# A nanobody against a helical surface of CutA

The surface this nanobody covers is formed by two helical stretches and a short piece of loop on the divalent-cation tolerance protein CutA from the Microgenomates group. One helix displays acidic side chains among valines, followed by a glycine and a lysine. The other ends in arginines and an isoleucine before running into the loop.

Target sequence: MITGRRSVTMYYQVFVSAENQTQANDIVEVIVGKKLASGGMITHGPSRFWWKGKIASVDYYNISLFTIEKKYRDLENEVRRISPEEVSMIWRIPLDANPEFFKWIDQSLA

Starting nanobody: QVQLVETGGGLVQPGGSLRLSCTASGFTFSYYRMNWVRQAPGKGLEWLSGISIFLGTTYYADSVKGRFTISRDNAKNTLYLQMNSLQPDDTAVYFCARMDYVKGRRIFDYWGQGTQVTVSS

Backbone model:
Amino acid sequence: MITGRRSVTMYYQVFVSAENQTQANDIVEVIVGKKLASGGMITHGPSRFWWKGKIASVDYYNISLFTIEKKYRDLENEVRRISPEEVSMIWRIPLDANPEFFKWIDQSLA
Amino acid sequence: QVQLVETGGGLVQPGGSLRLSCTASGFTFSYYRMNWVRQAPGKGLEWLSGISIFLGTTYYADSVKGRFTISRDNAKNTLYLQMNSLQPDDTAVYFCARMDYVKGRRIFDYWGQGTQVTVSS
């Protein structure tokens, strides 16, 4: 069912991988600076991945970003352009949050 | 057409000061980290200073730290370099350069034509 005469804004938390702190910082600076996301948080820690037939043991980085549907394709394209990774992990989940948080996202991306 | 145009160069006595400006057009200036780079006669390029996109964080080469100050005015699409305590070794062509990020590399993708600074008695 279409709700009224205007589109519903879809909000997302987007996750992006990085191999080290410098790479993560550079991604966040570009993505947030170009208003493709309202903000970004970096976490990292001991990680295990199947990689080319072996378990890789690495201190790996995860970037959490907040954005809206209409920004997502540009966000993904920009990450693919600037990231050096052979397989960049880029994914999103729907964000349901308090109204003040949504308002901040909207205002930051305007 | 991305354009960067430096101004403010000239002849100055040792110990003097100059303020360089770089006016940007053809792109969203506030979206890019901006830098100053110089080339002394017969020498290679020397990075001097950079300024971040949204926090205004400044970075300096050791050779100019404390004497040079980078700043930007996003409303005027202009980058500045205040140069104090100039010495003959500061004689060079000064360029402003836009930074981009491609496949994990930081690159200077667009440059101005440069402005000459000459420090001499």

Numbering is sequential along each chain and follows no antibody scheme. At the start, CDR1 lies against target K34, CDR2 covers target E29, V32 and G33, and CDR3 reaches from target D26 across to R80, R81 and I82. Each design is compared with the template, meaning the best design so far. All structures and effects on binding are computed, presumably reasonable guesses rather than measurements.

## The polar contacts of CDR3, with CDR1 alongside

K to W at position 103 is predicted to be strongly unfavorable for binding. In the template, this CDR3 lysine hydrogen bonds to the backbone of target R80, while its own backbone pairs with target R81 and I82. With tryptophan, the nanobody cannot be placed reliably, so there are no new contacts to inspect. A rigid, bulky ring may fit poorly where a flexible polar chain reaches toward the helix end.

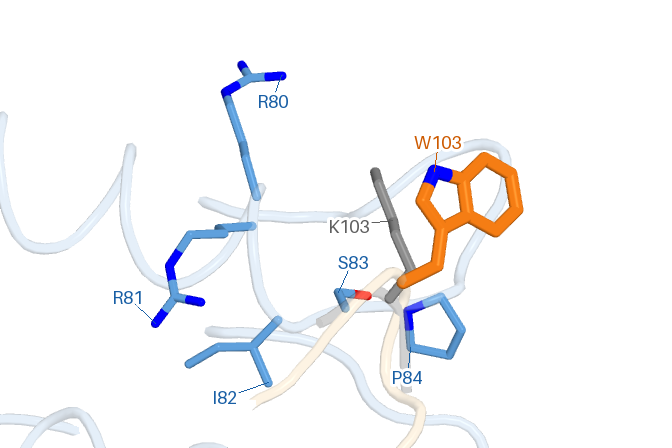
K to W at position 103 beside target R80 through P84, with the old side chain gray, the new one orange and target residues blue. Throughout, dashed lines are the polar contacts of just the one model drawn; the discussion ignores those that don't recur across predictions.

Applied to the starting nanobody, R to Q at position 106 is predicted to be detrimental to binding. The arginine, also in CDR3, forms a salt bridge with target D26. Glutamine is shorter and uncharged, so losing that attraction is a plausible cause, although the modelled complex is too uncertain to show what it does instead.

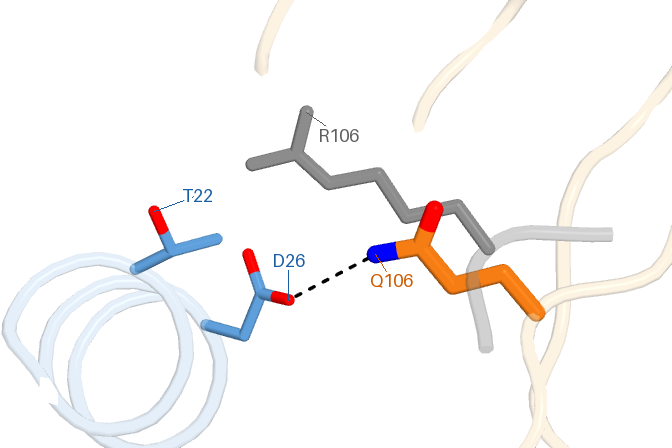
R to Q at position 106, with target T22 and D26.

Together, Y to D at position 32 and D to Q at position 100 leave the predicted hold on the target much looser. In the template, Y32 of CDR1 rests against target K34, and D100 of CDR3 forms a salt bridge with target R81. The design removes both the ring and the bridging charge, and no dependable binding arrangement emerges. Either substitution could be responsible, and the starting nanobody remains the template.

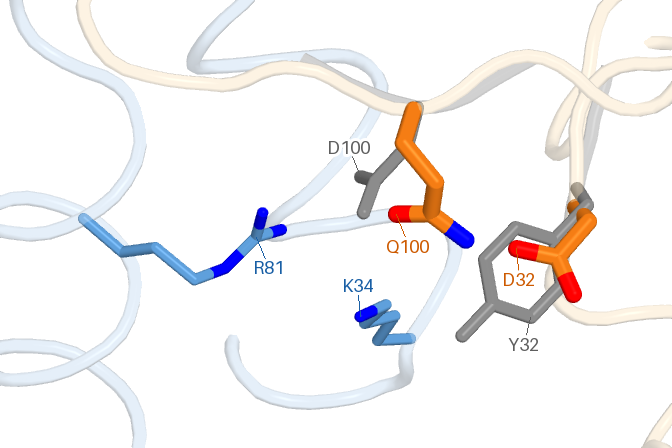
Y to D at position 32 and D to Q at position 100, with target K34 and R81.

## CDR2 at target V32 and CDR3 at the helix end

F to L at position 54 is favorable for predicted binding. The CDR2 phenylalanine touches target V32, whereas leucine lies against both V32 and E29. The smaller, branched side chain seems to settle better against the helix while remaining hydrophobic. Binder Y101 loses its hydrogen bond to target E29, but the balance is positive and this design becomes the template.

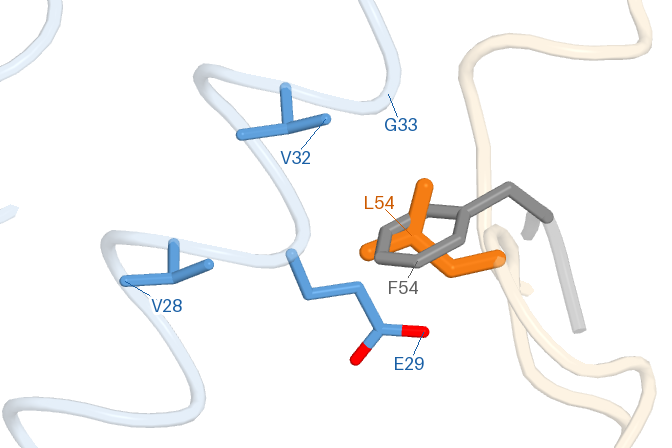
F to L at position 54, with target V28, E29, V32 and G33.

On this new template, L to F at position 54 with G to I at position 104 is predicted to be highly detrimental. The first substitution undoes the preceding gain. The second puts a branched side chain on a CDR3 glycine whose backbone hydrogen bonds to that of target I82. Crowding there could add to the loss, but the complex has no trustworthy geometry and the design does not isolate the isoleucine.

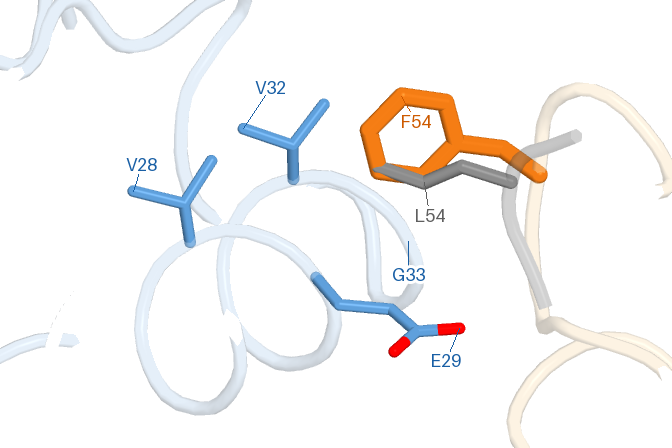
L to F at position 54, with target V28, E29, V32 and G33.

L to T at position 54 loosens the expected hold. Threonine still meets target V32 but gives up the leucine's packing against E29. Phenylalanine lacks that contact too, which suggests that leucine has the shape and reach to cover both residues. Leucine stays.

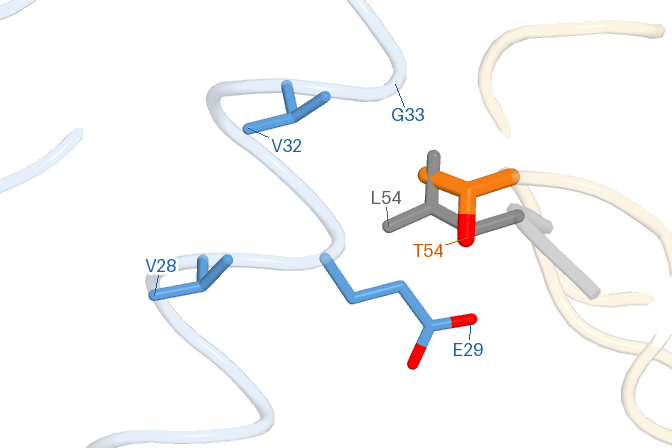
L to T at position 54, with target V28, E29, V32 and G33.

K to R at position 103 is about neutral for computed binding. Arginine preserves the hydrogen bond to the backbone of target R80 and the backbone pairing with R81. It gains a bond to the backbone of target S83 but loses the pairing with I82, apparently an even trade. Either long, flexible cation seems to suit this helix end, where exposed carbonyls generally welcome positive charge. The template keeps its lysine.

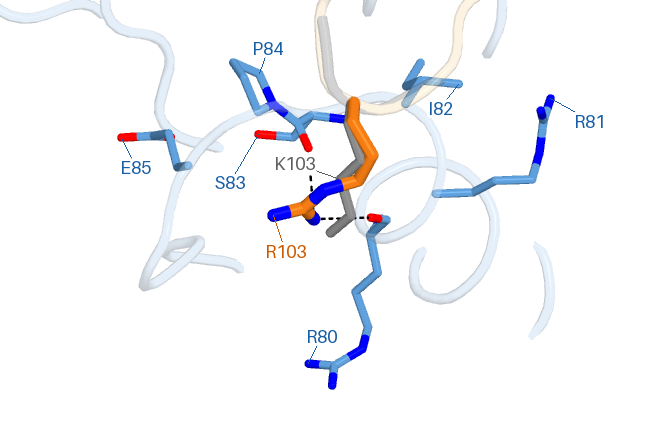
K to R at position 103, with target R80 through E85.

Applied to the same template, G to Y at position 104 is predicted to be severely detrimental to binding. Glycine brings the CDR3 backbone within hydrogen bonding distance of target I82, while the tyrosine design finds no convincing placement. This time the substitution stands alone. The loop probably needs the close approach or the backbone freedom that glycine allows.

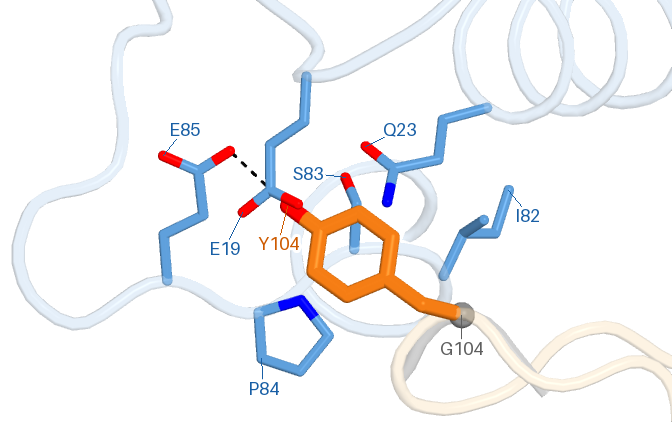
G to Y at position 104, with target E19, Q23 and I82 through E85.

## The patch around target D26, E29 and V30

S to E at position 52 with Y to L at position 101 leaves the modelled hold tighter. In CDR2, the serine only grazes target E29, whereas glutamate packs against it, at the price of bringing like charges together. In CDR3, leucine retains the tyrosine's contacts with target D26, V30 and I82 and its backbone hydrogen bond to R81.

Elsewhere, binder R33 gains a salt bridge with target D26, and binder L54 gains a backbone hydrogen bond to target E29. The benefit may come from this resettling of the interface, though neither substitution can be credited alone. Both pass into the template.

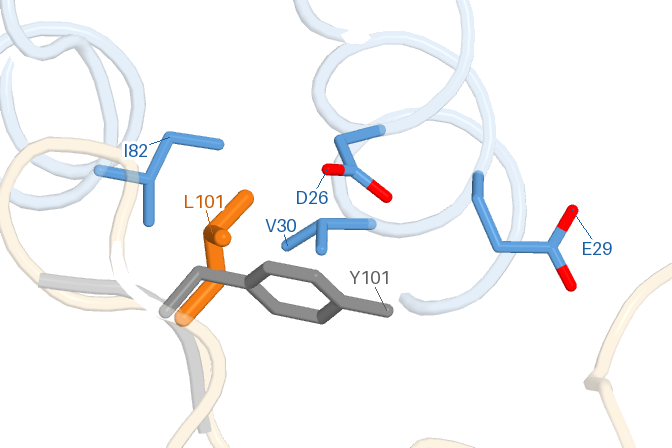
Y to L at position 101, with target D26, E29, V30 and I82.

R to W at position 106 is predicted to be favorable for binding. The salt bridge with target D26 gives way to a hydrogen bond, and the indole spreads over target D26, E29 and V30. Tryptophan offers a donor together with a broad packing surface, which may explain why it can replace the charge when glutamine cannot.

Binder Y31 also gains a hydrogen bond to the backbone of target K34, and binder R33 adds a salt bridge with target E29. In exchange, binder Y32 eases away from K34 and binder L54 loses its backbone bond to E29. The tryptophan is carried forward.

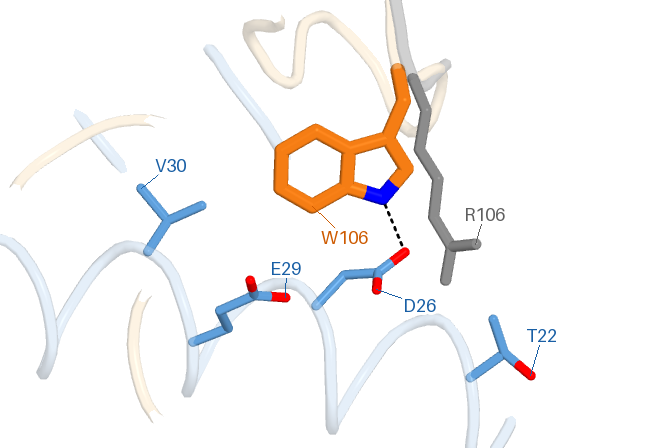
R to W at position 106, with target T22, D26, E29 and V30.

Applied together, D to E at position 100 and W to R at position 106 are expected to be very detrimental to binding. Arginine recovers its salt bridge with target D26, but the indole's packing disappears, as does the bridge from binder R33 to target E29. The earlier contacts of binder Y32 and L54 return without making up the difference. Glutamate still pairs with target R81, yet also comes near the negative charge of target E78. That repulsion may compound the cost of giving up tryptophan.

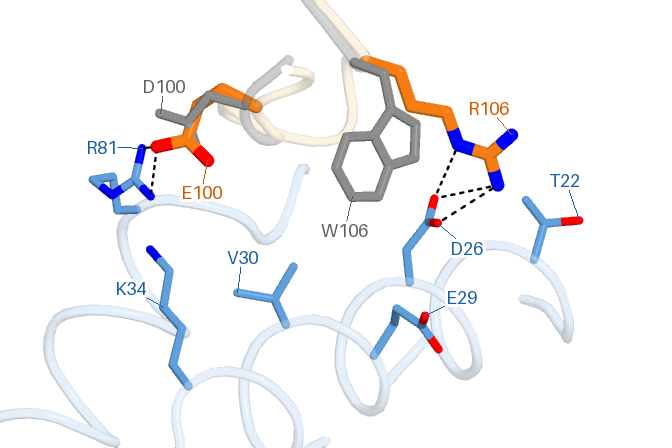
D to E at position 100 and W to R at position 106, with target T22, D26, E29, V30, K34 and R81.

I to D at position 53 leaves the predicted grip far weaker. This CDR2 isoleucine lies over target E29 and G33 and makes a backbone hydrogen bond to E29. Aspartate loses all of this and sets its carboxylate near that of E29, while binder W106 slips off target V30. The exposed helix surface at a glycine seems to need a nonpolar cover.

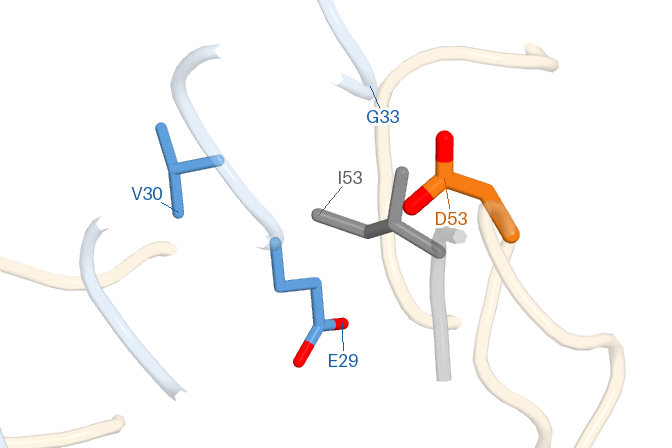
I to D at position 53, with target E29, V30 and G33.

L to D at position 101 is unfavorable for modelled binding. The backbone hydrogen bond to target R81 and the contact with I82 survive, but packing against D26 and V30 is lost, and the new carboxylate sits close to D26. As at position 53, the likely problem is trading hydrophobic coverage for negative charge beside an acidic residue. The template is unchanged.

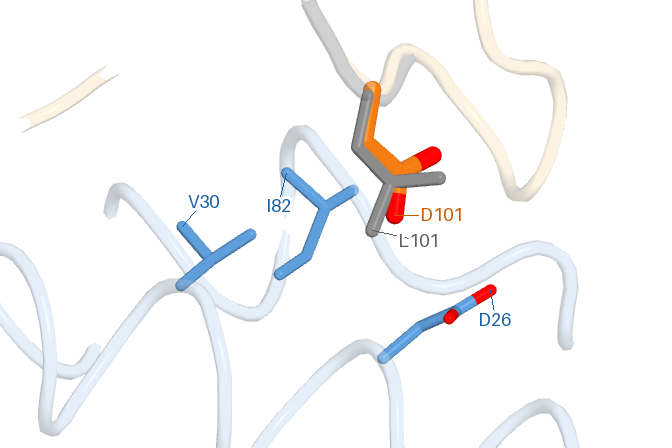
L to D at position 101, with target D26, V30 and I82.

## The rim, from target K34 to P84

Y to W at position 32 is predicted to be roughly neutral for binding the target. In the current template, this CDR1 tyrosine only brushes target K34, and the larger tryptophan packs against it. The added contact brings no clear benefit, for reasons the contacts alone do not reveal, so tyrosine is retained.

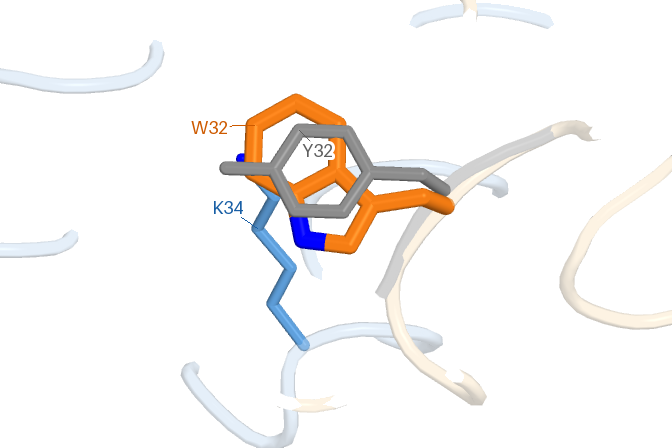
Y to W at position 32, with target K34.

S to Q at position 30 with I to R at position 53 makes the computed hold much looser. The CDR1 serine has only a glancing contact with target G33, and glutamine finds no lasting partner. Arginine forms a salt bridge with target E29, packs against it and hydrogen bonds to its backbone, but no longer covers G33.

Around it, binder R33 loses its bridge to target D26, binder Y31 its bond to target K34, and binder E52 its packing against target E29. Binder Y32 and L54 pick up contacts, while binder D100 comes near target E78. The new salt bridge appears to come at the expense of the surrounding fit, though the two substitutions cannot be separated. Neither is kept.

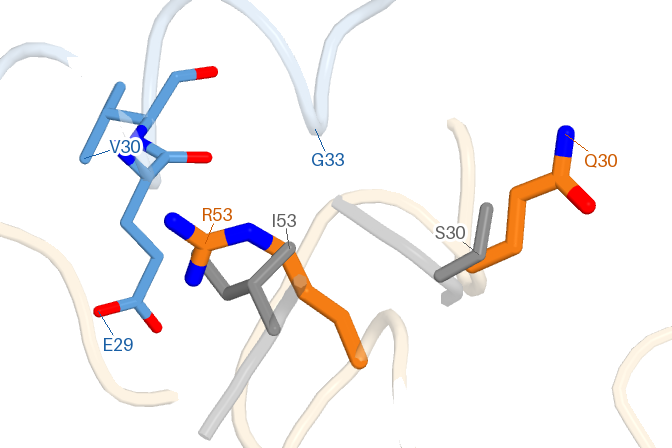
S to Q at position 30 and I to R at position 53, with target E29, V30 and G33.

G to T at position 104 is strongly unfavorable for predicted binding. Threonine keeps the backbone hydrogen bond with target I82 and adds packing against target Q23 and P84, while binder L54 gains contacts with target V28 and G33. Those gains do not explain the loss, but binder D100 also moves close to the like charge of target E78. A side chain here may strain the loop or shift the whole nanobody, consistent with the isoleucine and tyrosine designs.

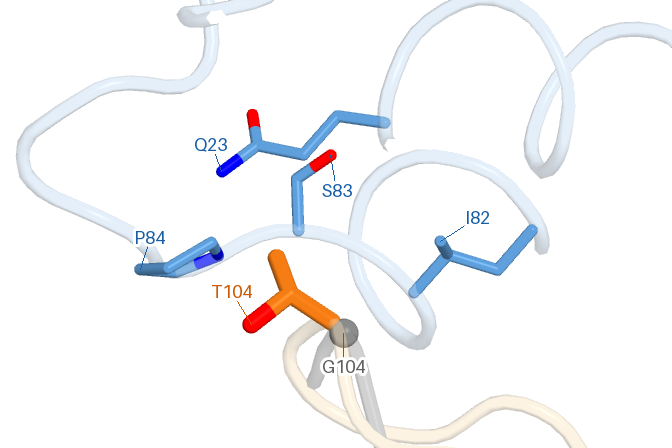
G to T at position 104, with target Q23, I82, S83 and P84.

## The interface as a whole

The best design of the series carries S to E at position 52, F to L at position 54, Y to L at position 101 and R to W at position 106. It is predicted to bind far better than the starting nanobody, and its interface is modelled with confidence.

Final sequence: QVQLVETGGGLVQPGGSLRLSCTASGFTFSYYRMNWVRQAPGKGLEWLSGIEILLGTTYYADSVKGRFTISRDNAKNTLYLQMNSLQPDDTAVYFCARMDLVKGRWIFDYWGQGTQVTVSS

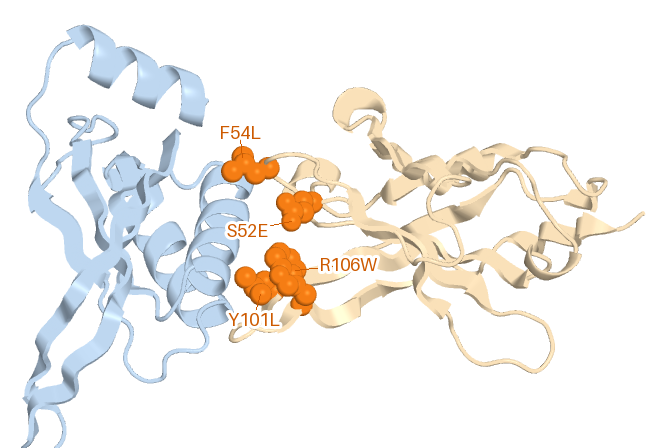
The final complex, with the target pale blue, the binder pale orange and side chains that differ from the start as orange spheres.

The predictions favor a binder that covers the target's acidic helix with well-fitted hydrophobic side chains. In CDR2, that means isoleucine at 53 over target E29 and G33, and leucine at 54 against E29 and V32. In CDR3, it means tryptophan at 106 across target D26, E29 and V30, and a nonpolar residue at 101 spanning V30 and I82. Leucine serves there, although its advantage is seen only together with glutamate at 52.

Polar contacts surround this packing. Binder R33 pairs with target D26 and E29, binder Y31 holds target K34, and binder D100 bridges to target R81. At the helix end, the predictions favor lysine or arginine at 103 and glycine at 104, letting CDR3 pair with the target backbone. They argue against aspartate at 53 or 101, a bulky ring at 103 and replacing the glycine at 104, even when the replacement adds contacts.